# Exploring a minibinder for a DUF2442 protein

The target is a DUF2442 domain-containing protein from Suipraeoptans intestinalis, possibly just one domain of it.

Target sequence: MYMVFHHAAKELRLLGEGVLEVDFVNGERRRYDMKVLIPKIPCMKRLIEEEDFFQKGVLSPAGWGIRWDDEVDTDIEEIYVNGVAI

Starting minibinder: KRREREELLEELRELLQELERLYEEREEEAEEDGSDAEQIKLRRIRSFIRQLAYFIRKLEEEEDDDDDEDGLSDEEIAKLTDGIRVEARELARR

Predicted starting complex, target first:
Amino acid sequence: MYMVFHHAAKELRLLGEGVLEVDFVNGERRRYDMKVLIPKIPCMKRLIEEEDFFQKGVLSPAGWGIRWDDEVDTDIEEIYVNGVAI
Amino acid sequence: KRREREELLEELRELLQELERLYEEREEEAEEDGSDAEQIKLRRIRSFIRQLAYFIRKLEEEEDDDDDEDGLSDEEIAKLTDGIRVEARELARR
Repeated sequence: MYMVFHHAAKELRLLGEGVLEVDFVNGERRRYDMKVLIPKIPCMKRLIEEEDFFQKGVLSPAGWGIRWDDEVDTDIEEIYVNGVAI
Repeated sequence: KRREREELLEELRELLQELERLYEEREEEAEEDGSDAEQIKLRRIRSFIRQLAYFIRKLEEEEDDDDDEDGLSDEEIAKLTDGIRVEARELARR
């Protein structure tokens, strides 16, 4: 049973150097640095090491994830729970 | 209107069941493969299932309580549902 509120993202801003911001449909906002995931998920380093790759990120169709390609993506819950409220 | 919401809920519940079966199949494969890429895909499917289950519960609550809800408008529900269908298909493709 899920006990955490989950909300769709409505806007994504890619600030560079792995840093992004998300506005949620409920009005909350988060800033998150994707680099914190690299130690646990090595393929995430592509976001930093490949030229122009980070800028390709988009919100998934339901707004429940951010996708860069078939290998690199993240669920929006990571951003909501572990991001910095702004 | 009430009937449309019930038809939507049935569709979403069926989609949830399909995704749960997909998750189980992928979980078995990940036990054999064990790659980081497969674990990431599994995590994505699990997260989507959690979000969909929550969305279904929210829709059920609005139906039962009926109060004003400043939750989601009909337009917002339709947009999310369309996105949910597309995203679920993409997850099922790999």

Every structure here, and every gain, loss or tie, is estimated by computation rather than measured.

## Candidate 1

What happens when the starting binder takes R43->D, F55->Y and L80->A?

Result: Predicted affinity falls sharply, and no reliable complex emerges. In the incumbent, the best design so far, F55 rests against target W64, R43 grazes target I41 and D75, and L80 brushes target A8 and A62. An acid near D75, an added hydroxyl beside W64 or a shortened leucine could each contribute.

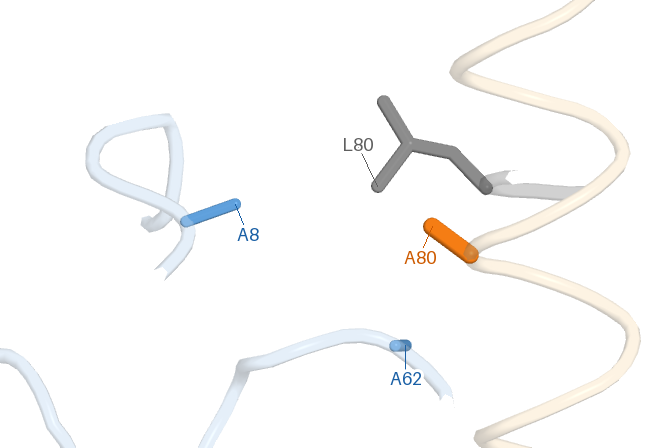
L80->A near target A8 and A62, with the old side chain gray, the new one orange and target residues blue. Here and below, any dashes link polar atoms that lie close in one sampled model; the text goes by what most predictions agree on, which may be fewer bonds.

## Candidate 2

How does R50->H, in the binder's second helix, fare?

Result: Predicted affinity is essentially unchanged. Arginine touches target Y2 and forms a salt bridge with target E77, while histidine makes no lasting contact. Those interactions appear dispensable, and the incumbent stays.

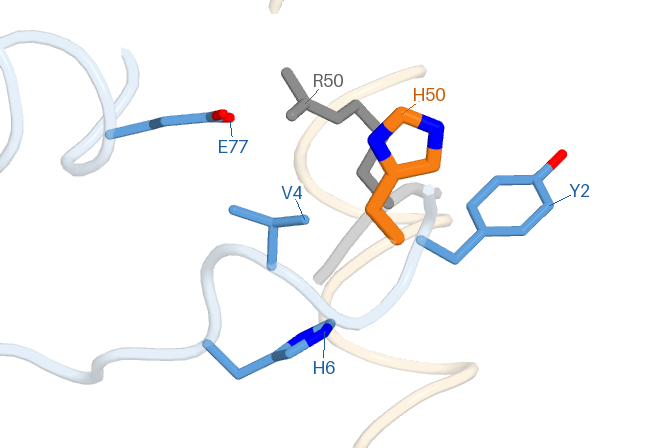
R50->H with target Y2, V4, H6 and E77.

## Candidate 3

What comes of L52->I in the same helix?

Result: The change is computed to be strongly unfavorable. Leucine lies against target W64, and with isoleucine the binder cannot be placed reliably. The two are equal in size, but isoleucine branches nearer the backbone, so shape probably matters here as well as hydrophobicity.

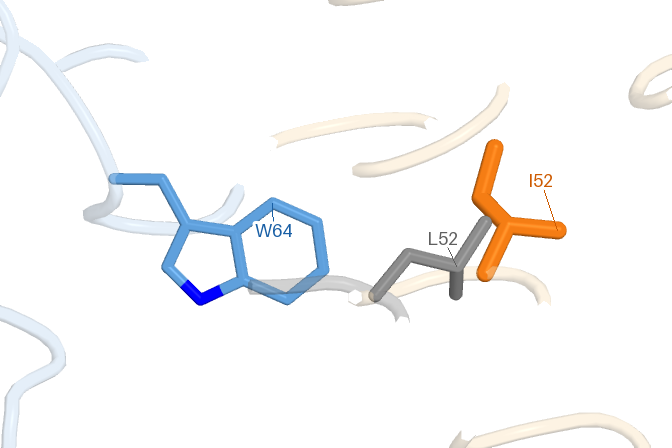
L52->I beside target W64.

## Candidate 4

What about I40->A, R43->F and E90->W together?

Result: Predicted affinity falls, and the binding arrangement becomes uncertain. Alanine removes most of the side chain that meets target I41. Bulky aromatics replace two charged binder residues, R43 near target D75 and E90 at the edge of target P61. Their effects cannot be separated.

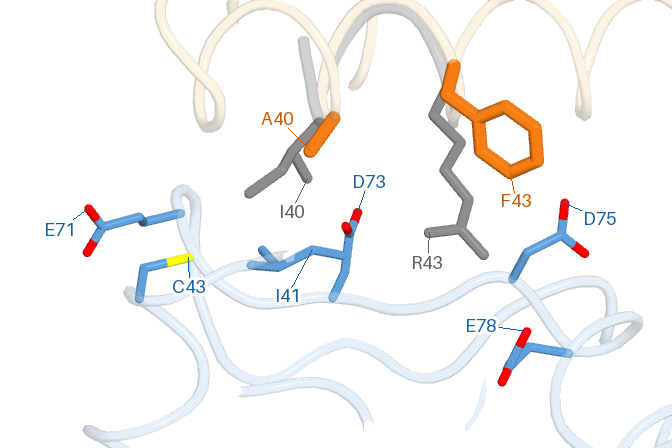
I40->A and R43->F with target residues including I41, D73 and D75.

## Candidate 5

Does S47->M, in the second helix, make a difference?

Result: The change is computed to be about neutral, so the incumbent stays. Serine touches target D75. Methionine reaches E77 too, but binder R50 loses its salt bridge to that residue. The extra nonpolar contact may offer little on an acidic surface.

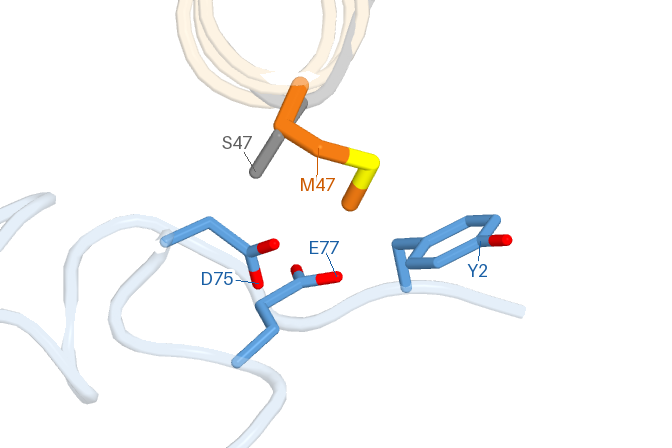
S47->M with target Y2, D75 and E77.

## Candidate 6

How does the binder respond to L52->M, L80->K and E87->S?

Result: Predicted affinity drops steeply, leaving no dependable model of the complex. The set alters the leucine against target W64, puts a charge near target A8 and A62, and shortens the glutamate that hydrogen-bonds to target S60 and the A62 backbone. Serine may be too short for those bonds, though any of the three could be responsible.

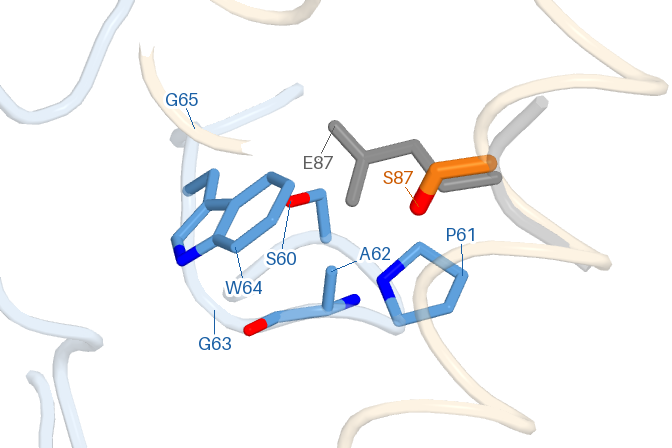
E87->S, laid onto the earlier design's pose, beside the target stretch from S60 to G65.

## Candidate 7

What follows from S47->Y, G83->M and E87->M?

Result: The set is computed to be highly unfavorable, with no trustworthy docking. Methionine cannot reproduce the hydrogen bonds of binder E87. Large side chains also replace G83, which skims target P61 and A62, and S47, next to target D75, so crowding is another possible cause.

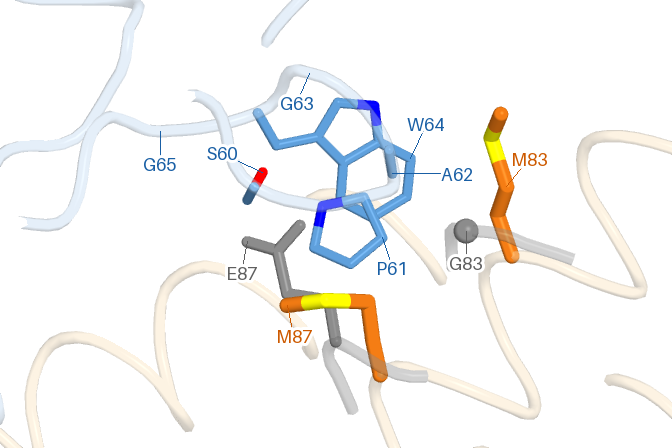
E87->M and G83->M along target S60 to G65.

## Candidate 8

How do F48->L, I49->L and R50->M fare in the second helix?

Result: Predicted affinity falls a long way, and the binder's position is unresolved. F48 sits against target W64, whereas I49 has no lasting target contact. Since candidate 2 tolerates losing R50's contacts, the missing aromatic ring is a reasonable suspect, but it is never tested alone.

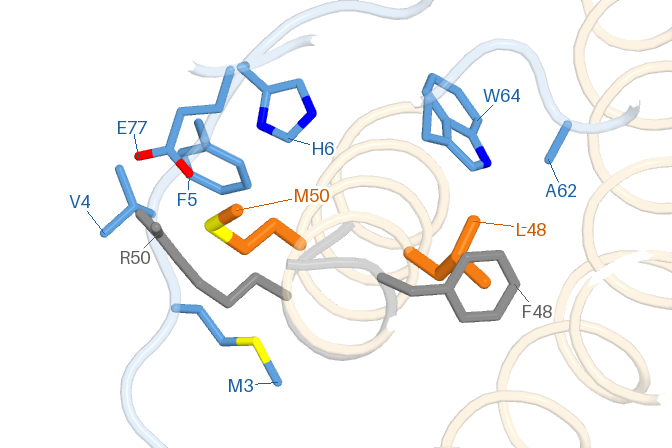
R50->M and F48->L with target residues including H6, W64 and E77.

## Candidate 9

What does E87->Q do by itself in the binder's third helix?

Result: It is computed to be very unfavorable, and no reliable complex remains. Glutamate lies along target S60, P61 and A62, hydrogen-bonding to S60 and the A62 backbone. Glutamine has similar reach but trades a charged acceptor group for a neutral amide. The loop seems to need the carboxylate, which also fits candidates 6 and 7.

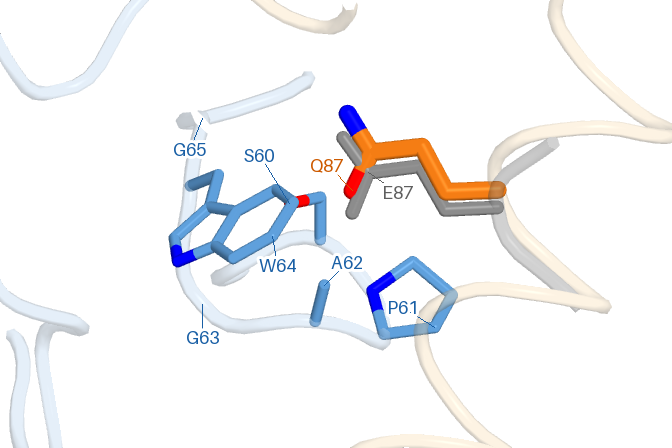
E87->Q, laid onto the earlier design's pose, near target S60, P61 and A62.

## Candidate 10

And I84->S, one helical turn away?

Result: Predicted affinity falls, and the placement becomes doubtful. Isoleucine joins binder F48, L52 and F55 around target W64. Small, polar serine probably leaves a gap in that hydrophobic cover.

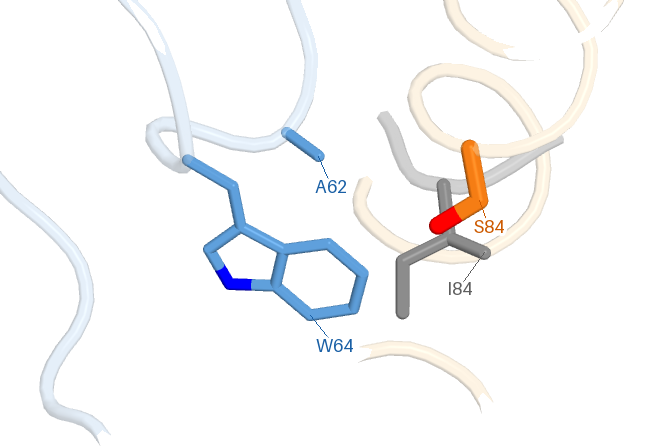
I84->S near target A62 and W64.

## Candidate 11

What is the effect of A37->K, I40->V and E61->I in the second helix?

Result: Predicted affinity rises, and all three changes enter the new incumbent. Binder position 40 trades contact with target I41 for light contact with D70, E71 and D73. Binder I61 reaches target M3, which glutamate did not. K37 has no lasting contact, although the added positive charge may suit the acidic target patch. No single change can be credited.

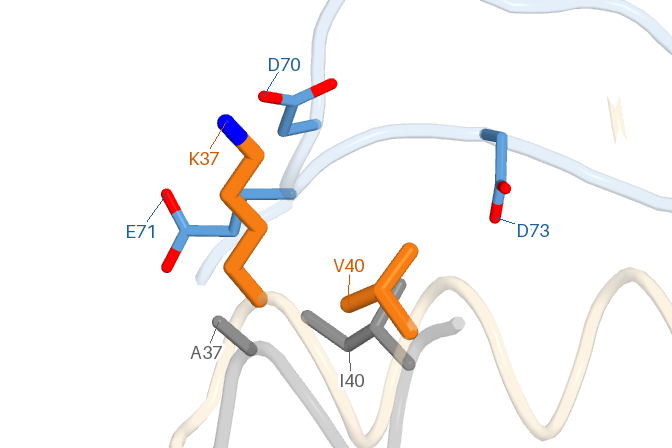
I40->V and A37->K, with the old binder laid onto the new pose, near target D70, E71 and D73.

## Candidate 12

How does Q51->N, in the middle of that helix, compare?

Result: The change is computed to be favorable and is carried forward. Glutamine leans against target H6 and W64. Asparagine keeps both contacts and adds hydrogen bonds to target H6 and D75, while binder R50 gains a salt bridge to D75. Being one carbon shorter apparently positions the amide better.

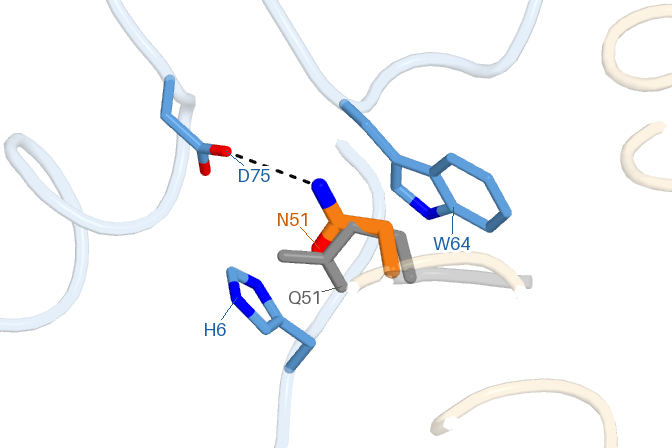
Q51->N among target H6, W64 and D75.

## Candidate 13

What happens with D36->T, Y54->S and E69->P?

Result: Predicted affinity rises, making this the incumbent. Binder Y54 lies against target M3 and H6, whereas serine hydrogen-bonds to H6 and the F5 backbone. Binder K58 gains contact with H6 as N51 ceases to rest against it. A small hydroxyl may suit this loop, but T36 and the loop residue P69, neither in steady target contact, could help indirectly by removing negative charge.

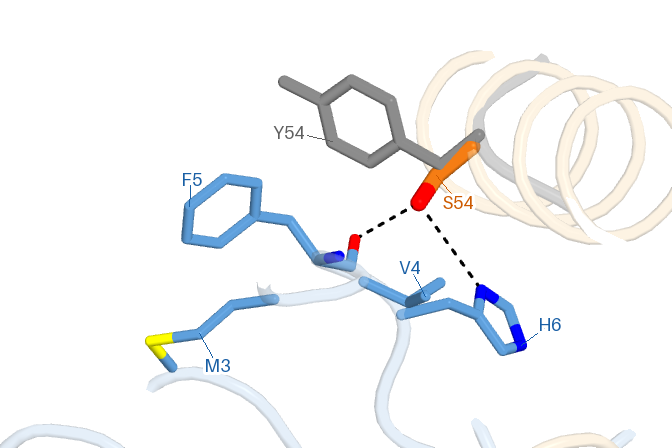
Y54->S beside target M3, V4, F5 and H6.

## Candidate 14

What does L80->R do in the third helix?

Result: It is computed to be unfavorable. Leucine only brushes target A8, V25 and A62. Arginine touches A8 and hydrogen-bonds to target H6, while binder R44 gains a salt bridge to target D70 and binder E87 gains contact with A62. However, binder S54 loses its bond to the target F5 backbone. That loss, or a charge in a largely nonpolar spot, may outweigh the additions.

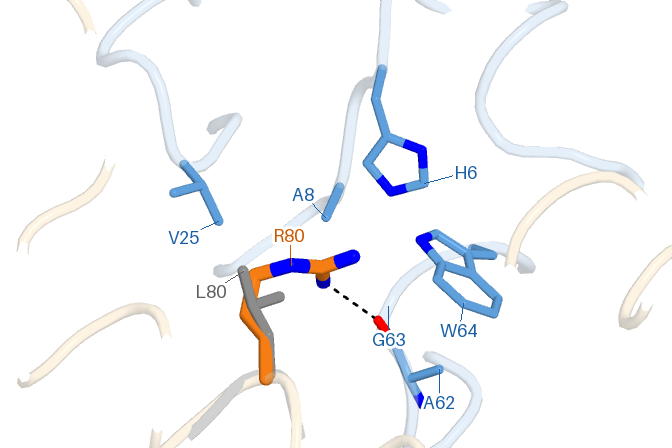
L80->R with target residues including H6, A8 and V25.

## Candidate 15

Where do L52->V, F55->N and K58->S lead?

Result: Predicted affinity falls heavily, with no credible bound arrangement. In the incumbent, L52 touches target W64, K58 touches target H6, and F55 touches both. All three replacements are smaller, so the set probably strips cover from these rings, though the blame cannot be divided.

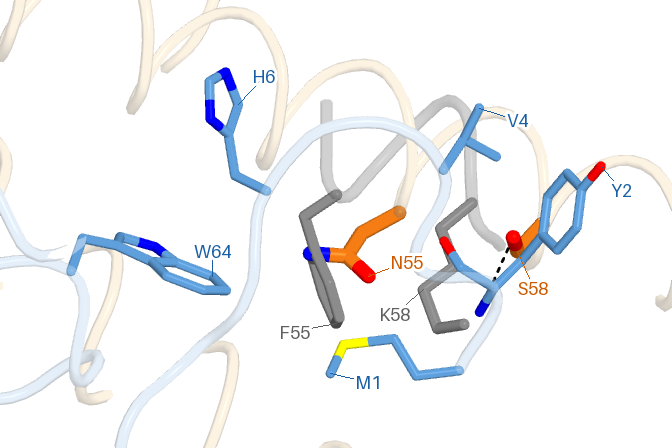
F55->N and K58->S with target residues including H6 and W64.

## Candidate 16

How do R44->K, D70->E and E76->D work out?

Result: The set is computed to be unfavorable. Lysine keeps the salt bridge to target D73 but lacks arginine's contact with target D70 and hydrogen bond to the D69 backbone. Binder S54 also loses its bond to target F5. Binder position 76 still touches target V25, and the binder's loop position 70 stays out of contact. Arginine's broader bonding group may matter, but it is not isolated here.

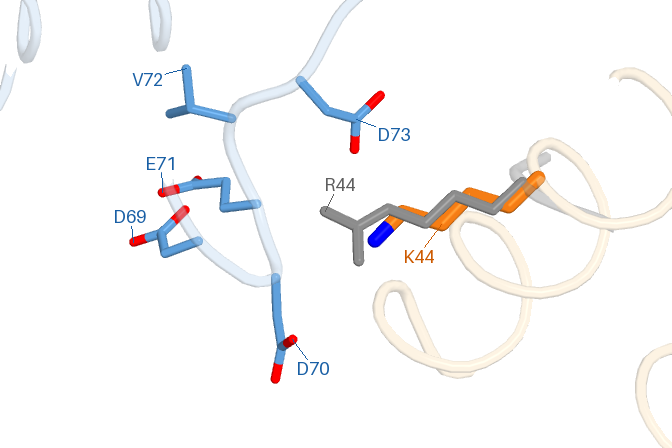
R44->K beside target D69 to D73.

## Candidate 17

What does L80->A do on its own?

Result: Predicted affinity falls. Alanine loses leucine's light contacts with target A8, V25 and A62. Together with candidate 14, this suggests that a medium-sized hydrophobic residue is useful here, perhaps also in supporting the binder's fold.

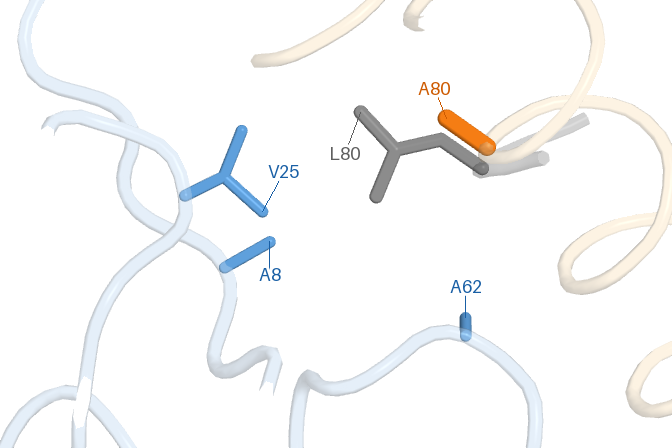
L80->A near target A8, V25 and A62.

## Candidate 18

What comes of combining E76->T, L80->R and I84->V?

Result: The combination is computed to be unfavorable. Threonine loosens contact with target V25, and valine still touches target W64. Arginine bonds to target H6 and meets A8 and V25, while binder S47 gains a hydrogen bond to target D75. As in candidate 14, new bonds do not bring a gain, and the contacts do not fully explain why.

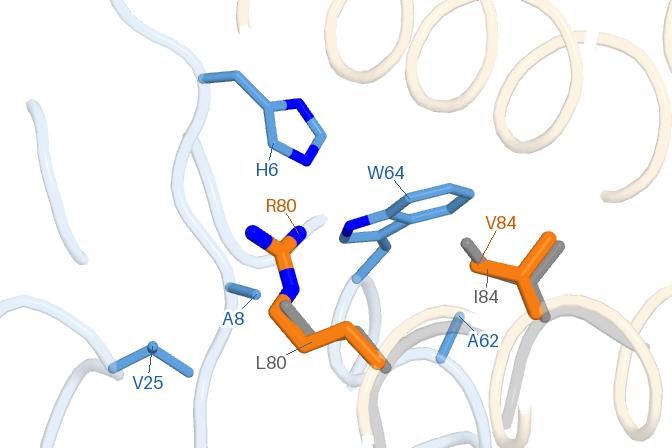
L80->R and I84->V with target H6, A8, V25, A62 and W64.

## The final design

Candidate 13 is the best overall, with a confidently modelled interface and a predicted affinity far above the start. It carries D36->T, A37->K, I40->V, Q51->N, Y54->S, E61->I and E69->P.

Final sequence: KRREREELLEELRELLQELERLYEEREEEAEEDGSTKEQVKLRRIRSFIRNLASFIRKLEIEEDDDDDPDGLSDEEIAKLTDGIRVEARELARR

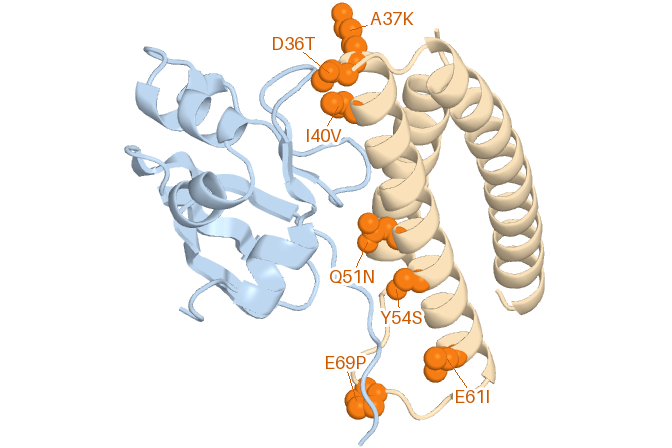
The final complex, with the target pale blue, the binder pale orange and side chains that differ from the start shown as orange spheres.

## What this target wants

The predictions favor a hydrophobic cradle for target W64, built from binder F48, L52, F55 and I84, with leucine nearby at 80. Single changes support L52, L80 and I84, while the evidence for the phenylalanines comes from combined changes.

They also favor glutamate at binder position 87. In the final model it hydrogen-bonds to target S60 and the A62 backbone and, like binder E90, forms a salt bridge with target R67. Binder V86 rests against target P61.

Short polar side chains suit binder positions 51 and 54: asparagine bonds to target D75, and serine, introduced with other changes, bonds to target H6 and the F5 backbone. Binder R43 and R44 pair with target D73, and R50 with D75, although position 50 tolerates histidine in the starting design.

The predictions argue against reshaping L52, neutralizing E87, putting a small polar residue at 84, or replacing L80 with alanine or arginine. Extra contacts alone do not ensure higher predicted affinity.